# Antibody Fv design against a Bacillus DUF4176 domain-containing protein

The target is a DUF4176 domain-containing protein from Bacillus.

Target sequence: MKVIVESIETKGENLFVVGNLKAYQVYGYLIDADVYFELGPSFKGRFYFPGEQEMSFSKAEKKIRELFTEQKGD

Starting Fv: VH: QVQLVQSGAEVKKPGASVKVSCKASGYSVTERSVHWVRQAPGQGLEWMGRINPSLGTAKYAPRLQDRVTMTRDTSTSTVYMELSSLRSEDTAVYYCARLDRPHNNYWGQGTTVTVSS VL: DVVMTQSPLSLPVTLGQPASISCKSSQSLESDMGITYLNWFQQRPGQSPRRLIYWASKRDSGVPDRFSGSGSGTDFTLKISRVEAEDVGVYYCMQRLEDPVTFGQGTRLEIK

Predicted starting complex, target first:
Amino acid sequence: MKVIVESIETKGENLFVVGNLKAYQVYGYLIDADVYFELGPSFKGRFYFPGEQEMSFSKAEKKIRELFTEQKGD
Amino acid sequence: QVQLVQSGAEVKKPGASVKVSCKASGYSVTERSVHWVRQAPGQGLEWMGRINPSLGTAKYAPRLQDRVTMTRDTSTSTVYMELSSLRSEDTAVYYCARLDRPHNNYWGQGTTVTVSS
Amino acid sequence: DVVMTQSPLSLPVTLGQPASISCKSSQSLESDMGITYLNWFQQRPGQSPRRLIYWASKRDSGVPDRFSGSGSGTDFTLKISRVEAEDVGVYYCMQRLEDPVTFGQGTRLEIK
């Protein structure tokens, strides 16, 4: 199985104190990726990983692959 | 056929802003991120950032992040790059591109931006 | 940032002879899954860049088989087995392992 991440986007919100912008709070990451199974099936998906403070293409590919490691057969 | 068609050449004064458009045809612009890359005369390629047109979110090169804004209009299948506070060193050809990690590579024709007094 | 260093920066070649361009990265471009996120681009005079190679060694569709890429980790090579007149231009390596996306300085290939 191959996982190819195409984009990594933050999901979060602006934090305000007394109406003034103070920070951008990251709640997690939205990942667009192509997934290729050994026997031919493939799909494009959007994945959400909450609670991560940082994300890289390598980390995202690993995390998405891990989602499928317990899946059985056809 | 997949094409990325950019807006025409621009001449600007220092301190101005420029907004370059990139229209996608032959696919829906929301299918893949669009990258912006520039090339100063006689120089190499510099990545400026990318936009995810489906979400409207962007990631910018750290060196440019305080001056660059990327936006999109999904109804016209178009993305935009705006660079503010222009300097003479911003004189370059600006490209939009699909730099898909495993998939096709498509580049716009380039937009020459000249910054001179 | 991942620094990409090309050599040579200028490469005069006789028509029909091989050419070789080196690219070195400041860190490994290999993912945990063993995918190497190194690309090669060609830019002909007056044209937009065109990707030749992805994953260090895979040719893009429509790229002639005289172009080949090799290498792993931090050391990569683009080879042209027999240089043709249409190969004149500047060649760039690019990493897609991490943001920001970074390019080598470019190698200008000319016919001598």
């Amino acid at each position: 199985m191959k996982v190819i991440v195409e984009s990594i986007e933050t999901k979060g919100e602006n934090l305000f104190v007394v109406g003034n912008l103070k920070a951008y709070q990251v709640y997690g990451y939205l990942i667009d990726a192509d997934v290729y199974f050994e026997l031919g099936p493939s799909f494009k998906g959007r994945f959400y990983f909450p609670g991560e403070q940082e994300m890289s293409f390598s980390k995202a590919e690993k995390k998405i692959r891990e989602l499928f490691t317990e899946q059985k057969g056809d | 056929q997949v094409q990325l068609v950019q807006s025409g050449a621009e001449v600007k004064k220092p301190g101005a802003s420029v907004k370059v458009s990139c229209k996608a045809s032959g696919y829906s612009v929301t299918e893949r991120s669009v990258h912006w890359v520039r090339q100063a005369p006689g120089q190499g390629l510099e990545w400026m950032g990318r936009i995810n047109p489906s979400l409207g979110t962007a990631k910018y090169a750290p060196r440019l992040q305080d001056r660059v804004t990327m936006t999109r209009d999904t109804s016209t299948s178009t993305v935009y790059m705006e660079l503010s506070s222009l300097r003479s060193e911003d004189t370059a050809v600006y490209y939009c591109a699909r730099l898909d990690r495993p998939h096709n590579n498509y580049w716009g024709q380039g937009t020459t931006v000249t910054v001179s007094s | 940032d991942v620094v990409m260093t090309q050599s040579p920066l200028s490469l005069p070649v006789t028509l029909g002879q091989p050419a070789s361009i080196s690219c070195k990265s400041s860190q490994s471009l290999e993912s945990d899954m063993g995918i190497t996120y190194l690309n090669w681009f060609q830019q002909r005079p007056g044209q937009s860049p065109r990707r030749l190679i992805y994953w260090a060694s895979k040719r893009d569709s429509g790229v002639p088989d005289r172009f080949s890429g090799s290498g792993s980790g931090t050391d990569f090579t683009l080879k042209i087995s027999r240089v043709e007149a249409e190969d004149v231009g500047v060649y760039y390596c690019m990493q897609r392992l991490e943001d920001p996306v970074t390019f080598g300085q470019g190698t200008r290939l000319e016919i001598k």

All structures and outcomes here are computed, not measured, with each effect judged by comparing how predicted interfaces score.

## CDR-H1

Round 1 tries VH S33V (numbering is sequential along each chain). The starting design, which is the first running best, has no reliable placement on the target, so the serine has no assignable contacts. The variant scores below the start. Trading a hydroxyl for a branched hydrophobic side chain leaves the placement uncertain, and no contact explains the drop.

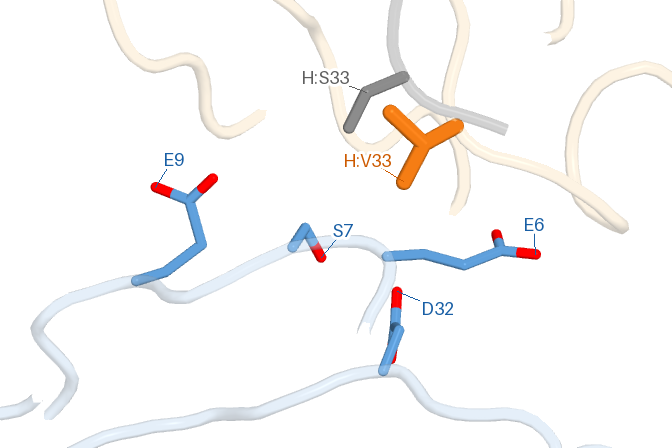
VH S33V, with the old side chain in gray, the new one in orange, and target E6, S7, E9 and D32 in blue. Only one of the repeated predictions is pictured each time, with dashes for its possible hydrogen bonds; the text counts only contacts that most of the models share.

Round 2 makes VH R32W, replacing a flexible cation of unknown contacts with a bulky aromatic. This mutation is expected to reduce affinity. The complex stays unresolved, so lost charge and added bulk cannot be told apart as causes.

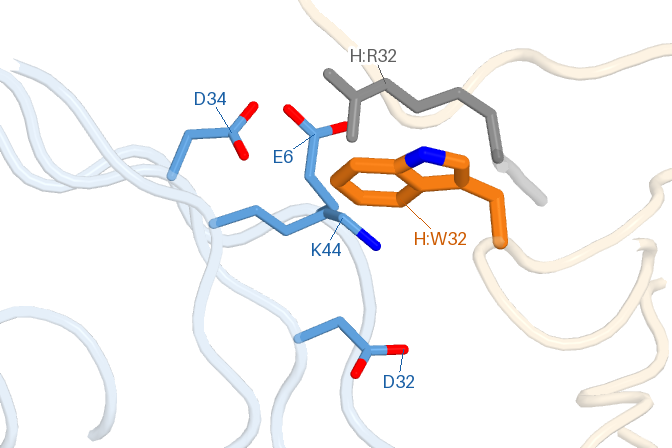
VH R32W with target E6, D32, D34 and K44.

Round 3 returns to the unplaced serine with VH S33A. It underperforms the start in silico, again without a dependable binding mode. Since alanine and valine both remove the hydroxyl, that group may be useful here.

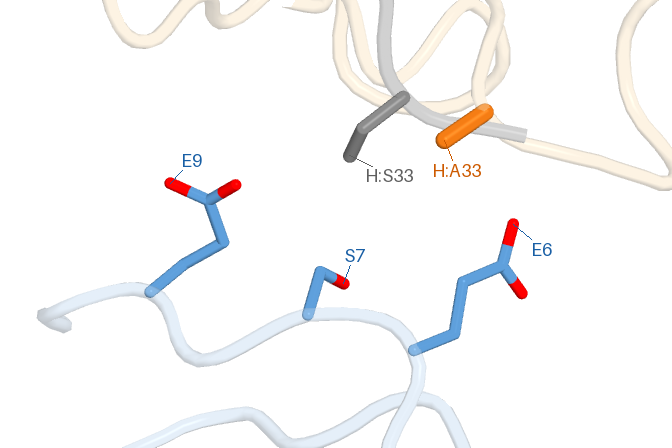
VH S33A with target E6, S7 and E9.

## CDR-H2, CDR-H3 and the VL loops

Round 4 combines VH T57H + VL I35Q, putting an imidazole in CDR-H2 and a polar amide in CDR-L1. Neither old residue has known partners. The pair scores below the running best. No trustworthy placement emerges, and either mutation could be responsible.

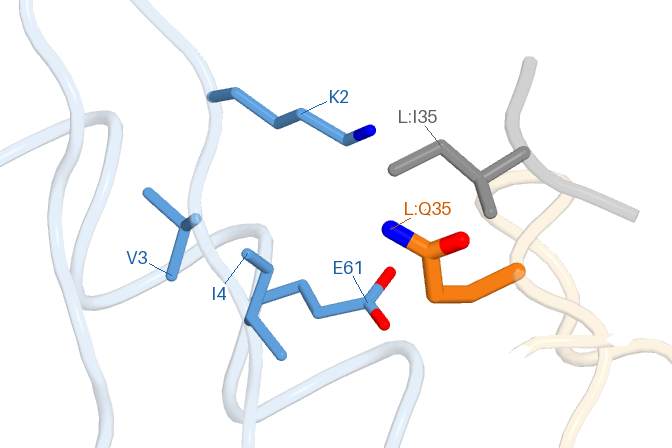
VL I35Q with target K2, V3, I4 and E61.

In round 5, VH D100Y + H103K removes an acid and adds a cation in CDR-H3, whose contacts are also undefined. The combination is expected to reduce affinity. Making the loop more positive in this way does not settle the Fv on the target.

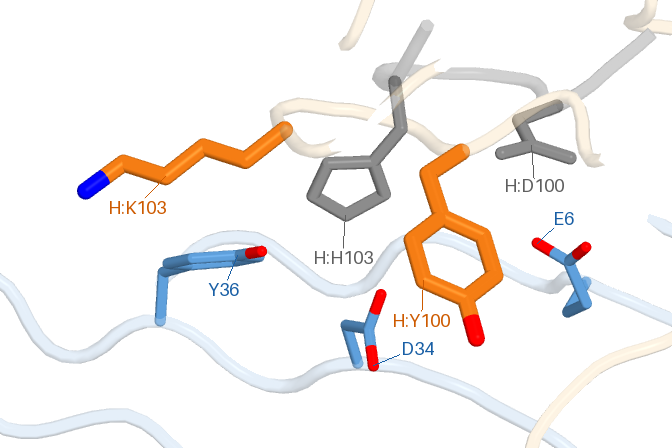
VH D100Y + H103K with target E6, D34 and Y36.

Round 6 takes VH D100Y alone, from the same unplaced start. It too underperforms in silico, so the tyrosine is unfavorable even without the lysine. The aspartate might support the loop's shape, but there are no reliable contacts to explain the result.

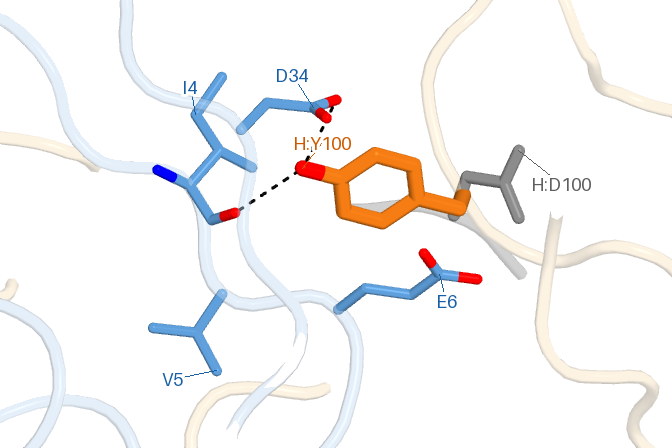
VH D100Y with target I4, V5, E6 and D34.

Round 7 introduces VL R96Q, neutralizing a CDR-L3 arginine with no established partner. The variant scores about level with the running best and is not kept. Its position on the target remains unclear.

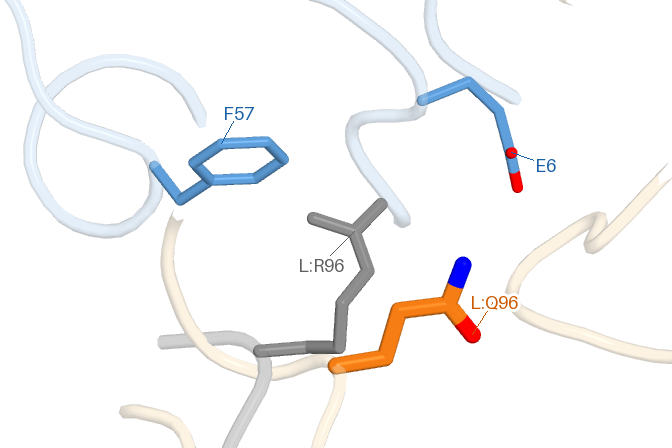
VL R96Q with target E6 and F57.

Round 8 tries VL M33Q in CDR-L1, exchanging a methionine of undefined contacts for an amide of similar length. It scores far above the start and becomes the running best. The Fv now has a credible placement: VL Q33 rests against target K2, V3 and R65, and hydrogen-bonds to the target's V3 backbone and to E61. Glutamine can both donate and accept hydrogen bonds, which likely anchors the loop between the target's strand and helix in a way methionine cannot.

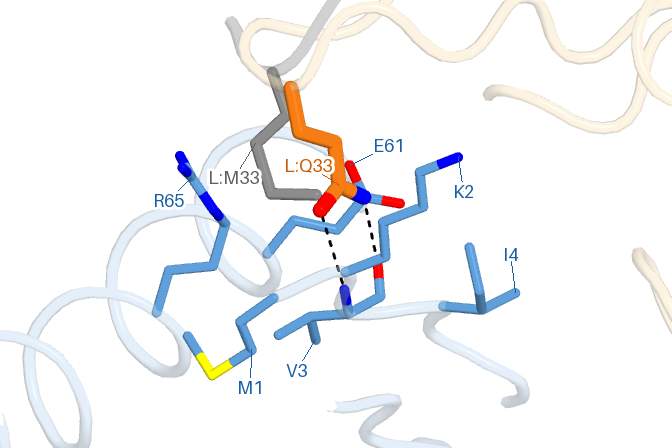
VL M33Q with target K2, V3, E61 and R65.

Round 9 makes VH R50W in CDR-H2, where the arginine lies against target S7. The mutation is expected to reduce affinity. Tryptophan still touches S7, but VH L55 leaves target E9, and target E61 loses both its hydrogen bond from VL S31 and its packing with VL Y37. The rigid ring may shift the Fv enough to disturb both chains.

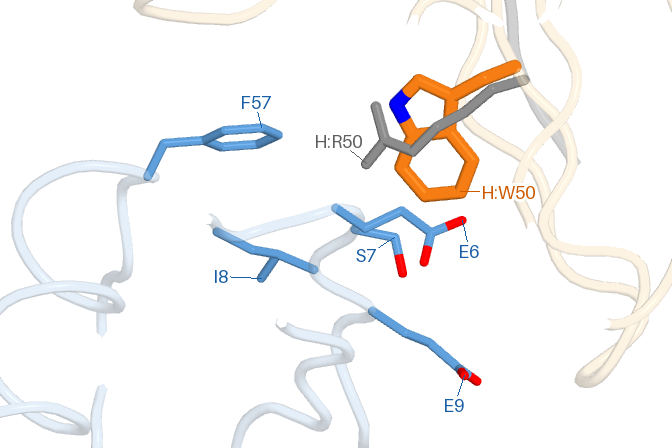
VH R50W with target E6, S7, I8, E9 and F57.

Round 10 pairs VH N52H + VL Y37F. The asparagine hydrogen-bonds to target S7 and D32, while the tyrosine sits against target I4 and E61 and hydrogen-bonds to the latter. In silico, the variant underperforms the running best by a wide margin, and its placement becomes uncertain. Phenylalanine lacks the bonding hydroxyl and histidine may not fit the amide's geometry, though their effects are not separated.

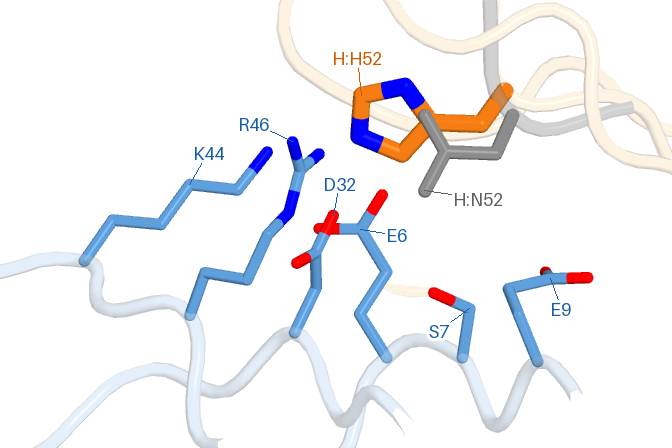
VH N52H, overlaid on the earlier design's pose, with target S7, E9, D32 and R46.

Round 11 tests VL Q33R, changing the glutamine that bonds to target V3 and E61 and touches K2 and R65. It scores far below the running best, with no dependable binding mode left. Arginine could in principle pair with target E61, but it is longer and brings positive charge near target K2 and R65. Taken with methionine, this suggests that the site prefers a neutral, polar side chain.

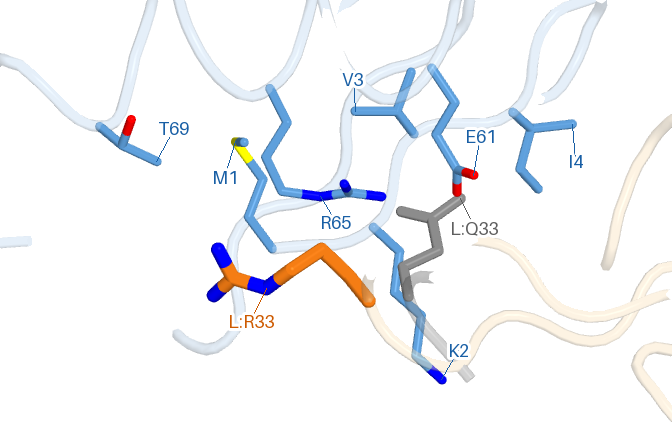
VL Q33R with target K2, V3, E61 and R65.

## CDR-L3 and CDR-H3

Round 12 swaps neighboring acids with VL E98D + D99E. VL E98 only grazes target F57, while VL D99 lies against it. The swap is expected to enhance affinity and joins VL M33Q in the running best. VL D98 brushes target S56 and F57, and VL E99 keeps the F57 packing. The larger changes are in VH: R50 gains a salt bridge and N52 a hydrogen bond to target E9, while VH S33 leaves target E6 and VH R50 stops packing against target S7. With net charge unchanged, a small repositioning of the Fv is a plausible cause, and neither mutation can be credited alone.

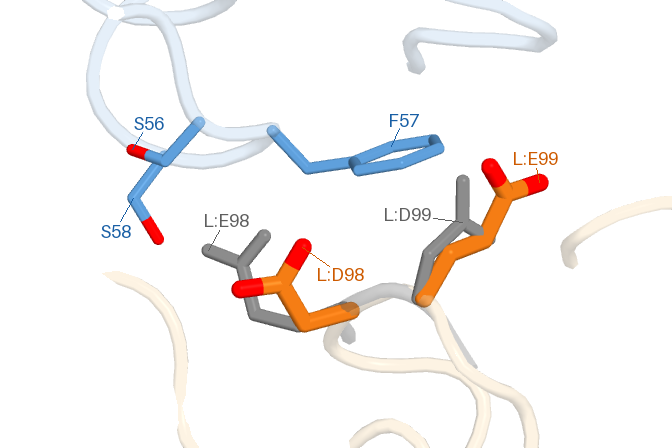
VL E98D + D99E with target S56, F57 and S58.

Round 13 makes VL R96K at an arginine that just reaches target E6. Predicted affinity is essentially unchanged, and the arginine stays. Lysine's contact is equally marginal. Elsewhere, VH S33 regains target E6 and VL S31 bonds to target E61, but VH N52 loses target E9 and VH R101 loses target F57 and E61. These shifts may cancel out. As glutamine also made little difference, VL position 96 appears to contribute little.

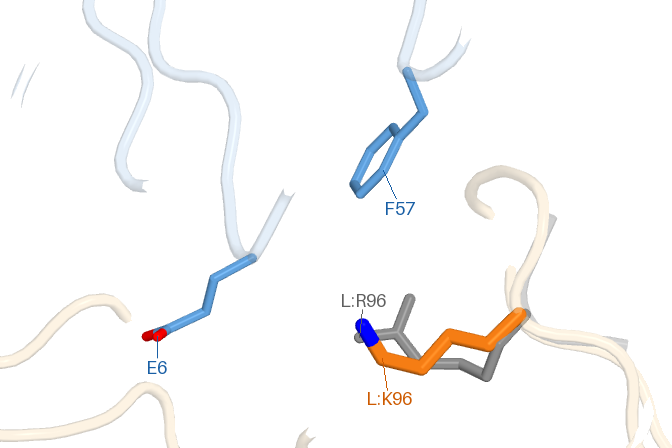
VL R96K with target E6 and F57.

Round 14 tries VL P100Q, at a proline with no persistent target contact. The variant outperforms the running best in silico and replaces it. Glutamine makes no lasting contact either, but VH K59 gains a hydrogen bond to the backbone of target I8. The effect is probably indirect: removing proline's constraint may let CDR-L3 and the adjacent CDR-H2 settle differently.

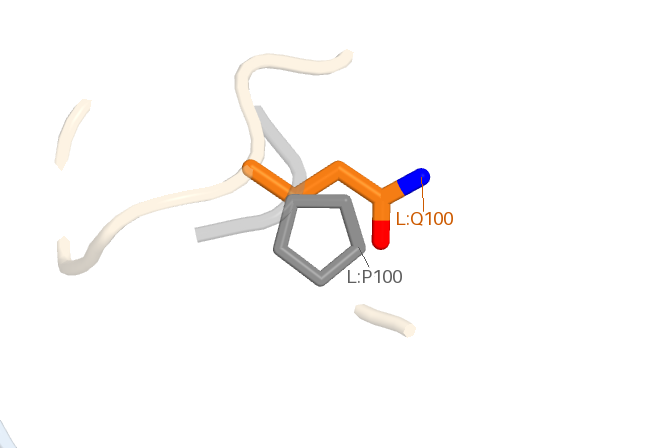
VL P100Q, with no target residue near enough to be drawn.

Round 15 combines VH P102L + VL E99N. The proline rests on target I4, and the glutamate by now bonds to the backbone of target I8 as well as touching F57. The pair scores below the running best. VH L102 meets target Y36 instead of I4, and VL N99 keeps only F57. New contacts form (VH R101 with target E6, VH H103 with target D34, VL D32 with target S58), but others disappear: VH K59 with target I8, VL I35 with target I4, and the salt bridge from VL D32 to target R65. The looser hold on the target's first strand may outweigh the gains.

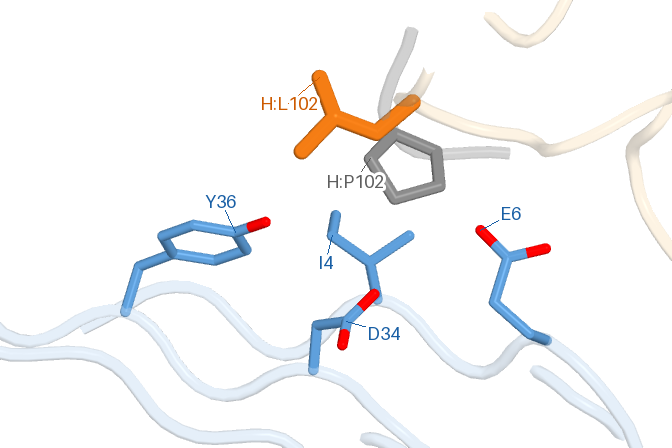
VH P102L with target I4, E6, D34 and Y36.

Round 16 isolates VL E99N, replacing the same glutamate at target I8 and F57. On its own, the mutation is also expected to reduce affinity. Asparagine retains F57 but drops the I8 bond. VH K59 loses target I8 too, and VH N52 loses target E9, although VH S33 re-engages target E6. Neither aspartate nor asparagine makes the backbone bond from this position, so glutamate's extra reach may matter.

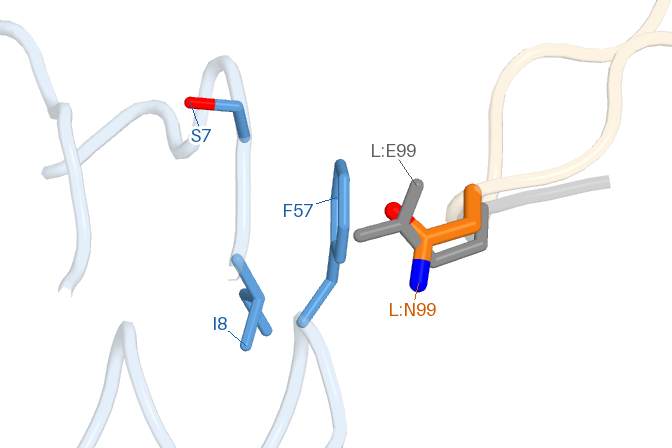
VL E99N with target S7, I8 and F57.

## The whole interface

The best design overall comes from round 14 and carries VL M33Q + E98D + D99E + P100Q, with VH unchanged. It scores far above the start, and its interface is predicted with moderate confidence.

Final Fv: VH: QVQLVQSGAEVKKPGASVKVSCKASGYSVTERSVHWVRQAPGQGLEWMGRINPSLGTAKYAPRLQDRVTMTRDTSTSTVYMELSSLRSEDTAVYYCARLDRPHNNYWGQGTTVTVSS VL: DVVMTQSPLSLPVTLGQPASISCKSSQSLESDQGITYLNWFQQRPGQSPRRLIYWASKRDSGVPDRFSGSGSGTDFTLKISRVEAEDVGVYYCMQRLDEQVTFGQGTRLEIK

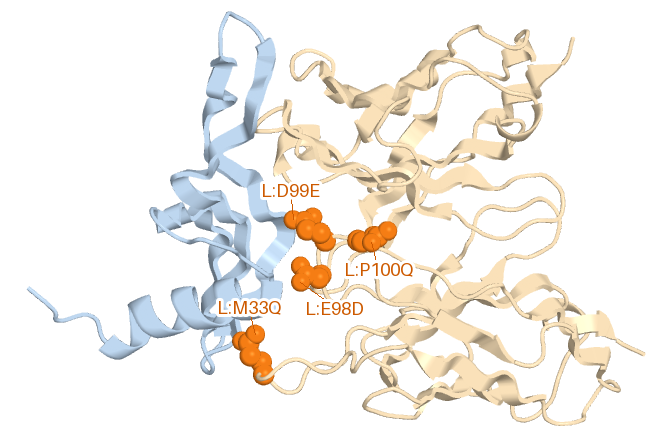
The final complex, with the target in pale blue, the binder in pale orange and the side chains that differ from the start as orange spheres.

The predictions favor a binder that hydrogen-bonds along the backbone of the target's first strand: VL Q33 to V3, VH R101 to V5, and VH K59 and VL E99 to I8. The clearest preference is a neutral amide at VL 33, which also reaches E61 and R65 on the target's helix. In CDR-L3, they favor a long acid at VL 99, introduced together with VL D98, and glutamine over proline at VL 100.

Around these anchors, the modelled interface covers target I4 with nonpolar surface from VH R101, VH P102, VL I35 and VL W55, and target F57 with VH R101, VL D98 and VL E99. Opposite charges pair VH R32 with target D34, VH R50 with target E9, VH R101 with target E61, and VL D32 with target R65. A small amide, VH N52, links target S7, E9 and D32.

The predictions disfavor arginine at VL 33, tryptophan at VH 50, asparagine at VL 99, and replacing VH N52 and VL Y37 together with histidine and phenylalanine. With less certainty, since those variants have no reliable placement, they also favor keeping VH R32, S33 and D100 over the hydrophobic or aromatic replacements tried.